Walking a three-helix minibinder across the surface of a DUF302 domain

Target, a bacterial DUF302 domain-containing protein: MAEDGLITAQSRFGVTETIDRLAEAIERSGLHVFTRIDHAAGARDVGASLRPTELLIFGNPRGGTPLMQDRQLAGIDLPLKALAWEDEDGKIWLSYNDPHWIAERHGLGETSRATVAAMAAGMKKMIAAAAGMDQS
Starting binder, an 88-residue minibinder: MSARLLRALEKIFDNARDWLLFFYPGNEDAERFLDDFWERFIARVERADGSASDEEVISEFFENFEEALEEFLEYLEEKERRRRRRRR

Predicted structure:
């Protein structure tokens, strides 16, 4: 199965800690955390089990609004989001939608190229810090 | 280049500026990079004296920004590596 549009980094930390680190980095930035969803807790609420899985949704209307003014449907993929999850081998991952994929999916024009480049670079930096990958 | 087109490019640039500064809040190097890039672009538009088409200027703007951003990001990474070594 192709992973079109998904970028995944391995995390050195557990799922909850990975999202804690991401949320902290975002709150020190010009972005805002909108919500955090604990999917494993949700599974427990309905009597099922799911390996640790947490979603963080974040952004800033100042940044996102111009993209939606270009293509309003881009709003289905905004605000930005990232998922921390544990695989069956116990490895921890942090995955997010590539801003280039979002732009391509919605047909954002050349007018959005500079913005998409800045978003992609910033997400890579933020994800690496949260996952502990900025220490090679 | 018409004033309308220039205002449109400025709005586009401002959106990219907002995103970069979201990730690099208070970073003087990022602010200087963005200011210098826009100033160089404006100077080039003023020098062109209408000799280049709007399409050529627009294409040049996006290509130059992407190249400059890549170089700037490499600069920041190298600067951060040097800072980590000094703190050891």
């Amino acid at each position: 199965m192709a992973e079109d549009g998904l970028i995944t980094a391995q995390s050195r930390f557990g799922v909850t800690e990975t999202i804690d680190r991401l949320a902290e980095a975002i709150e020190r930035s010009g972005l805002h955390v909108f919500t955090r969803i604990d999917h494993a807790a949700g599974a427990r609420d309905v009597g099922a089990s799911l390996r640790p899985t947490e979603l963080l949704i974040f952004g800033n209307p100042r940044g996102g609004t111009p993209l939606m003014q270009d293509r309003q449907l881009a709003g289905i993929d905004l605000p930005l989001k990232a998922l921390a999850w544990e695989d069956e081998d116990g490895k921890i991952w942090l995955s997010y939608n590539d801003p280039h994929w979002i732009a391509e999916r919605h047909g954002l024009g050349e007018t959005s190229r500079a913005t998409v480049a800045a978003m992609a670079a910033g997400m890579k930096k933020m994800i690496a810090a949260a996952a502990g990958m900025d220490q090679s | 280049m018409s004033a309308r087109l220039l205002r449109a490019l400025e709005k586009i640039f401002d959106n990219a500026r907002d995103w970069l500064l979201f990730f690099y809040p208070g970073n003087e190097d990022a602010e200087r990079f963005l200011d210098d890039f826009w100033e160089r672009f404006i100077a080039r538009v003023e020098r062109a004296d209408g000799s280049a088409s709007d399409e050529e200027v627009i294409s040049e703007f996006f290509e130059n920004f992407e190249e400059a951003l890549e170089e700037f990001l490499e600069y920041l990474e190298e600067k951060e590596r040097r800072r980590r070594r000094r703190r050891r």

The site on the target is built mostly from helices. One long stretch, from E110 to M126, presents a run of small alanines (A114, A117, A118, A121) with charged residues R113 and K125 nearby. Beside it lie R62, G63 and P66, the loop residues S29, G30 and L31, and the chain end around D134. The starting binder covered this surface with its first and third helices and the loop after the first. Each variant below was built on the current lead, meaning the best design up to that point, and compared with it. All structures and binding effects described here were computed, not measured, so they are predictions rather than experimental findings.

1. The first variant carried the change Y24H, in the loop after the binder's first helix. Predicted affinity fell, and the starting design remained the current lead. Y24 had rested against the target's K125, whereas H24 made only slight contact with it. The smaller, more polar ring probably covered the lysine less well.

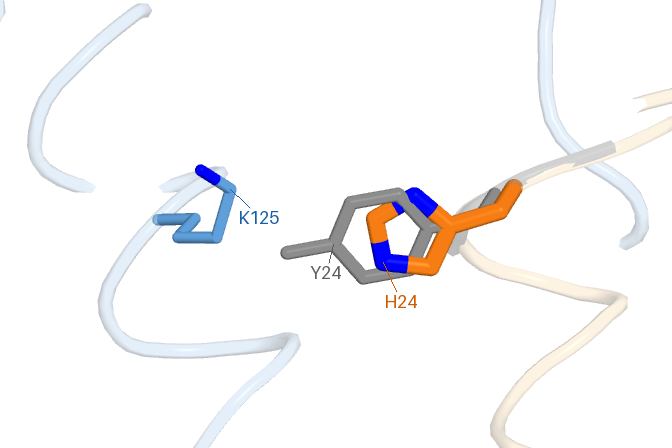
Close-up of Y24H beside the target's K125, with the old side chain in gray, the new one in orange and the target residue in blue. Dashes in these pictures mark polar contacts in a single prediction; the text follows the consensus of the predictions, so the two can differ.

2. Next came L20A, in the binder's first helix. Predicted affinity fell sharply, and the lead was unchanged. L20 had made only slight contact with the target's A118, and the model could not place the variant dependably on the site. So small a contact does not explain so large a drop; the lost apolar bulk may have mattered within the binder itself.

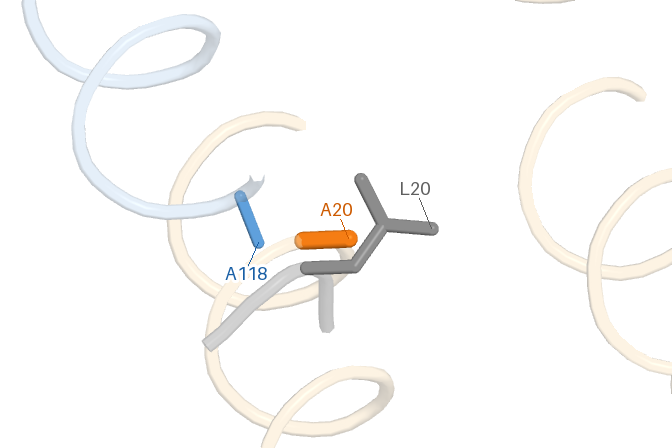
Close-up of L20A near the target's A118.

3. The change W19Y fell in the middle of the same helix. The variant underperformed the current lead by a wide margin in silico and was not kept. W19 had touched the target's L31, G63, L80, T115 and M119, and its side chain had hydrogen-bonded to the backbone of G63. With Y19 no reliable placement emerged, so its contacts cannot be read. One possible reason is that tyrosine, smaller and with a polar hydroxyl, filled this largely apolar spot poorly.

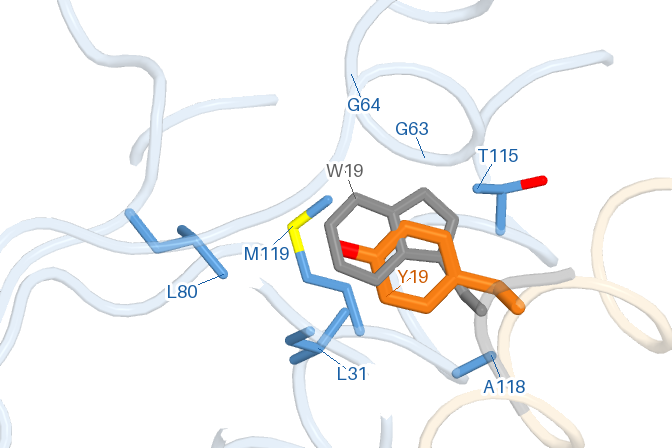
Close-up of W19Y among the target's L31, G63, G64, L80, T115, A118 and M119.

4. W19K tested a charged side chain at the same binder position. Predicted affinity was again far lower, and the starting design stayed in the lead. The contacts at stake were those just described for W19, and the model found no dependable arrangement to replace them. A likely cause is the positive charge of lysine, which is poorly suited to apolar neighbours such as the target's L31, L80 and M119.

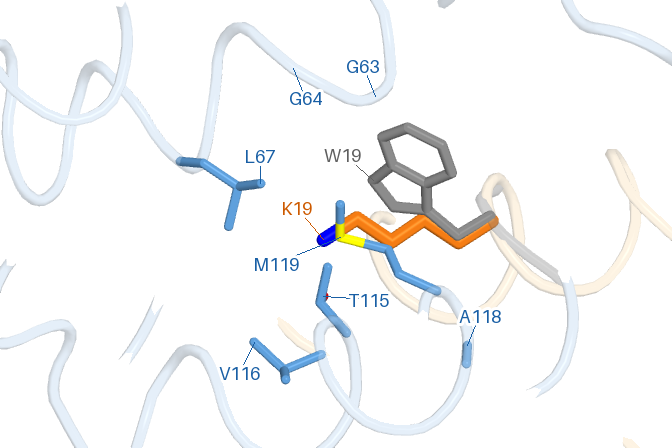
Close-up of W19K, laid onto the earlier design's pose, near the target's G63, G64, L67, T115, V116, A118 and M119.

5. F65R moved to the binder's third helix. Predicted affinity dropped steeply, and the lead did not change. F65 had lain against the target's A114, and the variant had no trustworthy pose from which to read new contacts. Arginine probably suited the spot badly because it set a charge against a small apolar alanine, with the target's positively charged R113 next door.

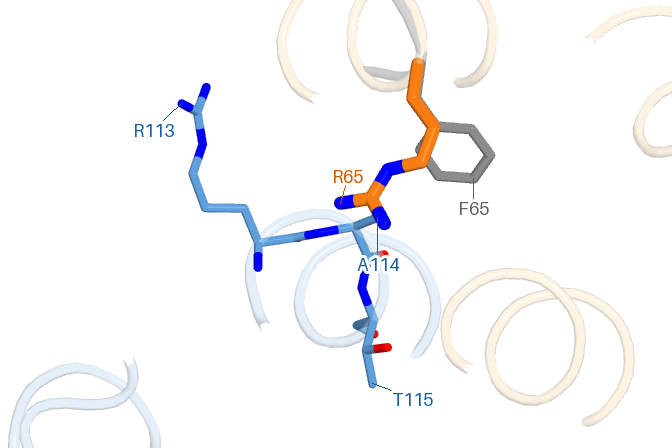
Close-up of F65R, laid onto the earlier design's pose, near the target's R113, A114 and T115.

6. With A16I, a small residue in the first helix became a bulky one. The variant did far worse than the current lead in the predictions and was set aside. A16 had sat against the target's A114 and T115, and its backbone had hydrogen-bonded to T115. The model did not settle on a pose for I16. The larger side chain may have been too big for so close an approach.

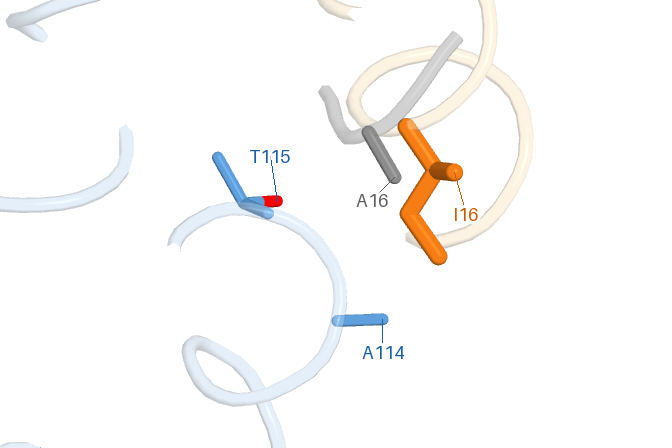
Close-up of A16I beside the target's A114 and T115.

7. F22P replaced an aromatic residue near the end of the first helix. Predicted affinity fell by a large margin, leaving the lead as it was. F22 had touched the target's G30, L31, N60, R62 and G63, and its backbone had hydrogen-bonded with that of G30. No dependable pose was found for the variant. Proline removes the aromatic ring and fits poorly within a helix, and either effect could have contributed.

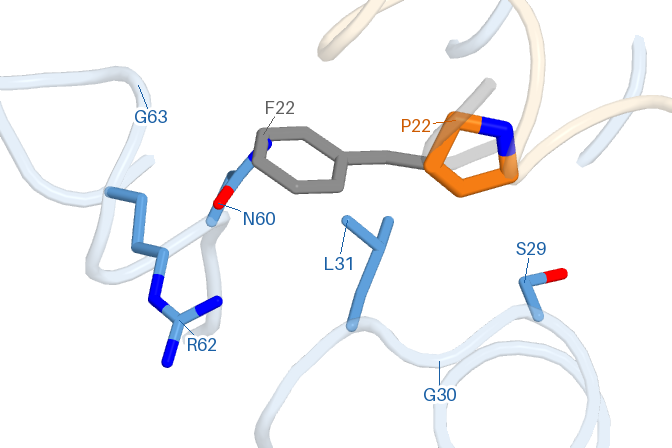
Close-up of F22P near the target's S29, G30, L31, N60, R62 and G63.

8. W19M returned to the position already tried with tyrosine and lysine. Predicted affinity rose sharply, and this variant became the current lead. M19 touched the target's G63, T115, A118 and M119, giving up L31, L80 and the hydrogen bond to the G63 backbone. Nearby, L20 now rested on A118 and I58 on E110, while N15 lost its hydrogen bonds to T115 and the G63 backbone, and F62 lost its contact with E110. The contacts alone do not account for the size of the gain, but methionine's flexible, uncharged chain may have fitted the small residues here better.

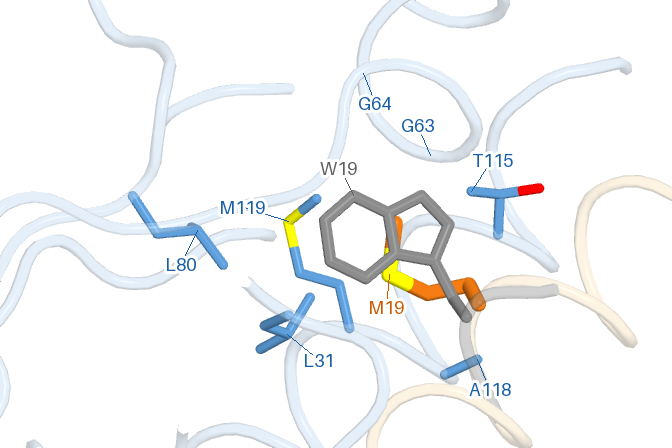
Close-up of W19M among the target's L31, G63, G64, L80, T115, A118 and M119.

9. N15G, one helical turn earlier, was built on the M19 design. Predicted affinity was far lower, and the W19M design stayed in front. In that lead N15 had kept just one contact, against the target's P66, and the variant gave no reliable pose. Glycine has no side chain to offer P66 and tends to loosen a helix, which may be why the loss was so large.

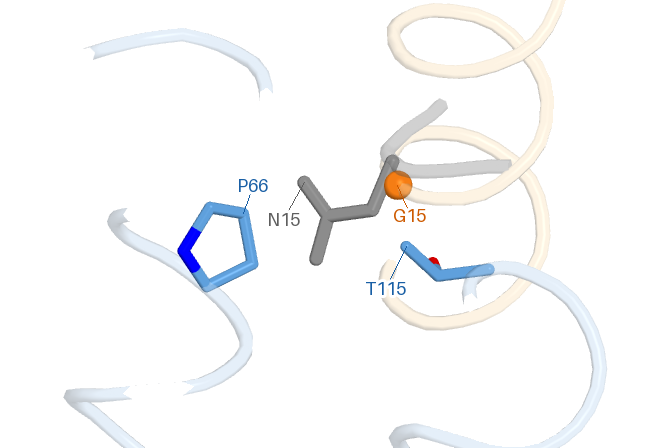
Close-up of N15G near the target's P66 and T115.

10. M19I swapped one apolar side chain for another. The variant fell far behind the current lead in silico and was dropped. I19 touched the same four target residues as M19: G63, T115, A118 and M119. Around it, D18 gained a salt bridge with R62 and F62 gained contacts with E110 and T111, while N15 lost P66, L20 lost A118, and the backbone hydrogen bond from A16 to T115 disappeared. Isoleucine's stiffer, branched shape may have disturbed these neighbours, though the contacts do not settle the matter.

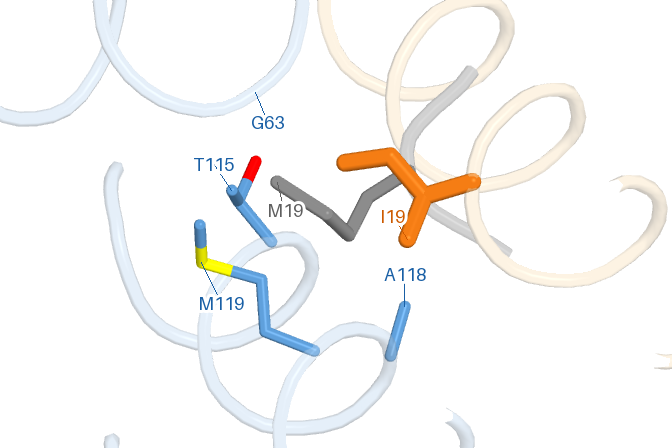
Close-up of M19I beside the target's G63, T115, A118 and M119.

11. Y24W revisited the loop position where histidine had been tried. Predicted affinity rose, and W19M + Y24W became the current lead. Y24 had reached only the target's K125; W24 touched A121 and G122 as well. The larger aromatic surface probably covered more of this patch.

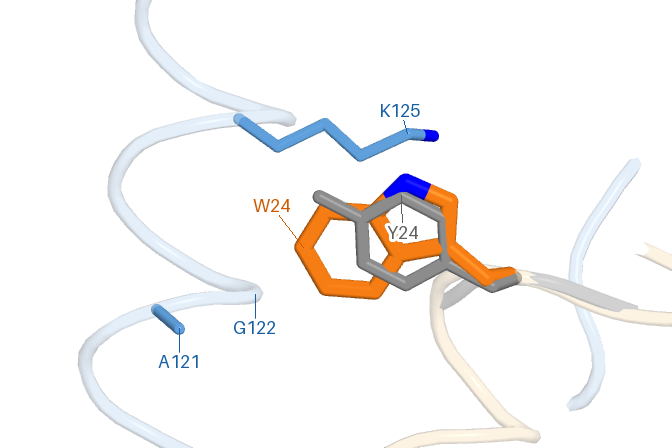
Close-up of Y24W near the target's A121, G122 and K125.

12. L69P placed a proline in the binder's third helix. Predicted affinity dropped heavily, and the lead held. P69 still lay against the target's A117 and also reached A118. E66 gained a salt bridge with R113, but F23 lost M123 and I58 lost E110, while F62 exchanged R113 for E110. Local contact therefore cannot explain the result; a more likely cause is that proline disrupts helices.

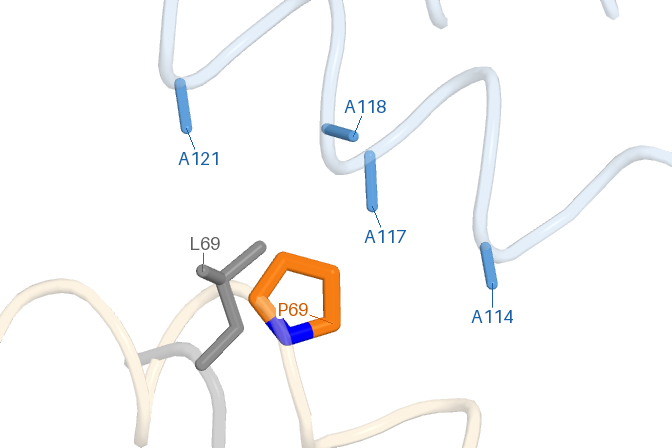
Close-up of L69P near the target's A114, A117, A118 and A121.

13. F62G removed an entire aromatic side chain from the third helix. The variant outperformed its predecessor in silico and became the current lead, now W19M + Y24W + F62G. F62 had rested on the target's R113 and A114, whereas G62 made only slight contact with R113. Around the gap, S59 gained contact with E110, E63 with R113, and E66 formed a salt bridge with R113. Removing the bulky ring may have given these polar and charged neighbours better access.

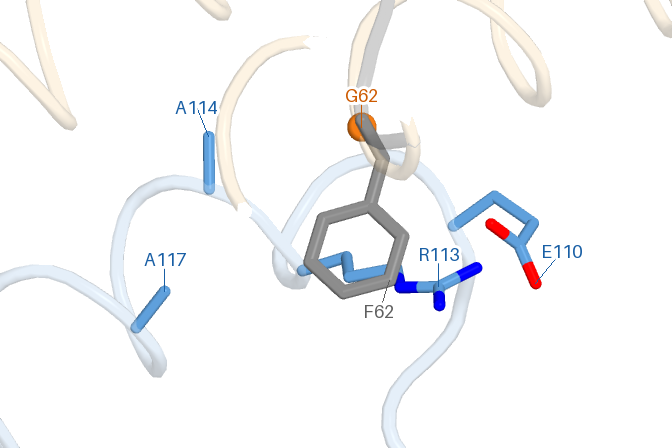
Close-up of F62G near the target's E110, R113, A114 and A117.

14. R84L lay near the binder's C-terminal end. Predicted affinity was essentially unchanged, so the lead was kept. The side chain of R84 had hydrogen-bonded to the backbone of the target's D134, while L84 only lightly touched D134 and Q135. That hydrogen bond seems to have counted for little in the prediction.

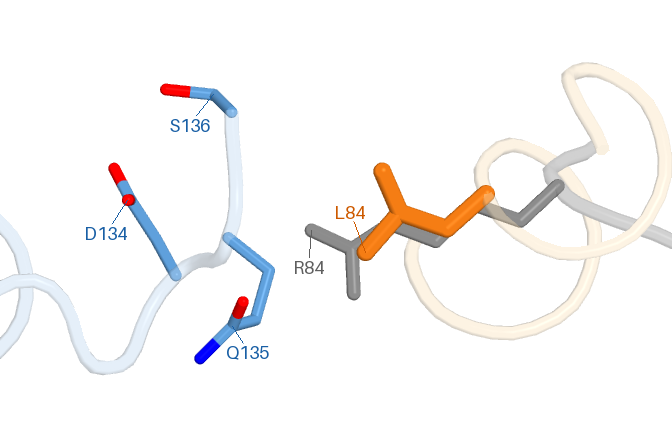
Close-up of R84L near the target's D134, Q135 and S136.

15. F65Y kept an aromatic ring where arginine had been tried earlier. The predictions put it level with the current lead, which was not replaced. Y65 lay against the target's A114 just as F65 had, while E66 gained contact with R113 and lost A117. The added hydroxyl was apparently tolerated, perhaps because the ring still covered the alanine.

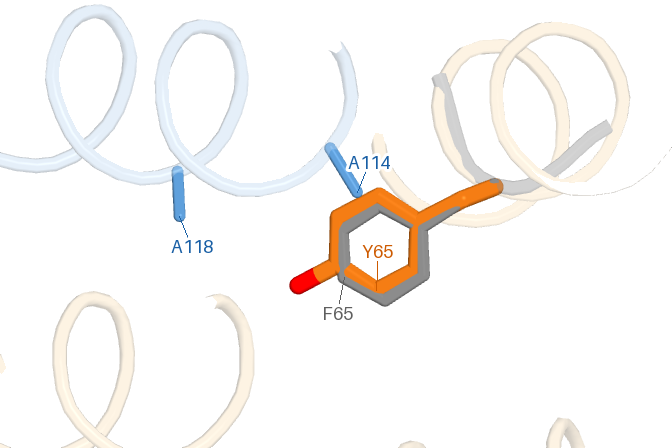
Close-up of F65Y near the target's A114 and A118.

16. G62D put a negative charge where the glycine had been introduced. There was no meaningful shift in predicted affinity, and the lead stood. D62 rested on the target's R113 but also sat close to E110, which carries the same charge. S59 lost E110, E63 lost R113, and E66 lost A117. Attraction to R113 may have been offset by repulsion from E110.

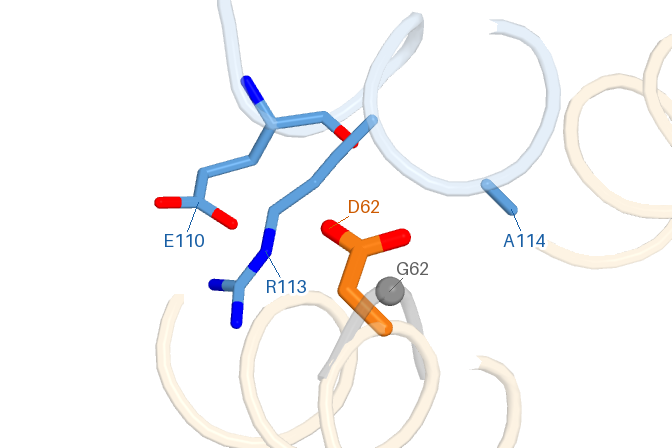
Close-up of G62D near the target's E110, R113 and A114.

17. F61P changed the neighbouring position in the third helix. Predicted affinity was lower, and the current lead was retained. F61 had made only slight contact with the target's A114, and P61 had no steady contact at all. I58 also lost E110, and L73 lost A121. Proline's poor fit within a helix is a plausible reason, since those losses lay on either side of it.

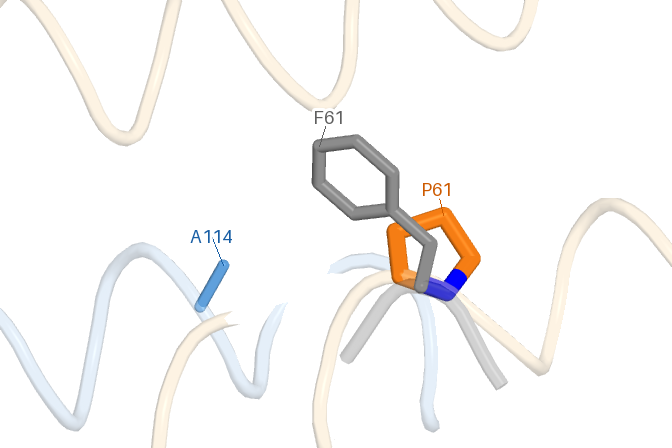
Close-up of F61P near the target's A114.

The overall best design was therefore W19M + Y24W + F62G, whose predicted affinity was far higher than that of the starting binder.

Final binder: MSARLLRALEKIFDNARDMLLFFWPGNEDAERFLDDFWERFIARVERADGSASDEEVISEFGENFEEALEEFLEYLEEKERRRRRRRR

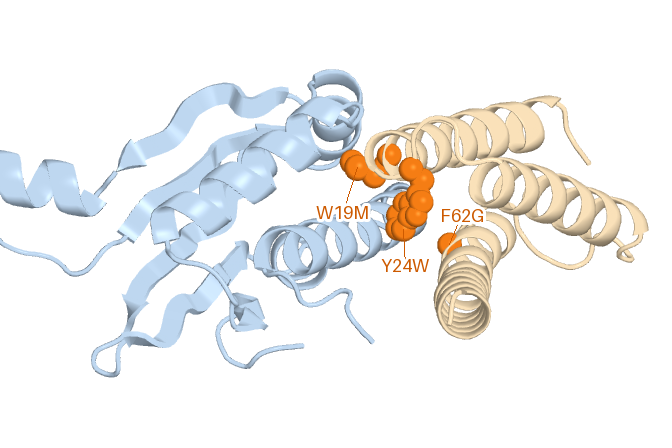
The whole final complex, with the target in pale blue, the binder in pale orange and the side chains that differ from the start shown as orange spheres.

What this target wants from a binder, as far as the predictions show, is a close-fitting, mostly apolar first helix. At position 19, facing the target's G63, T115, A118 and M119, they favor methionine over tryptophan, tyrosine, lysine and isoleucine, so being apolar is not enough and shape seems to matter too. Position 16 favors a small alanine over isoleucine against A114 and T115. Leucine at 20, asparagine at 15 and phenylalanine at 22 are each favored over the single replacement tried there.

In the loop, position 24 favors a large aromatic side chain over A121, G122 and K125: tryptophan did better than tyrosine, and tyrosine better than histidine.

On the third helix, position 65 needs an aromatic ring against A114, with phenylalanine and tyrosine about equal and arginine strongly disfavored. Position 62 does not need a bulky ring; glycine was favored over phenylalanine, and aspartate matched glycine. Nearby, E66 pairs sensibly with the target's R113, although no variant tested that residue directly. Position 84 tolerates either arginine or leucine.

The predictions advise against proline at 22, 61 and 69, against charge at 19, and against positive charge at 65. They also warn against judging a change by its contacts alone: M19I and L69P both kept their local contacts and still fell far behind.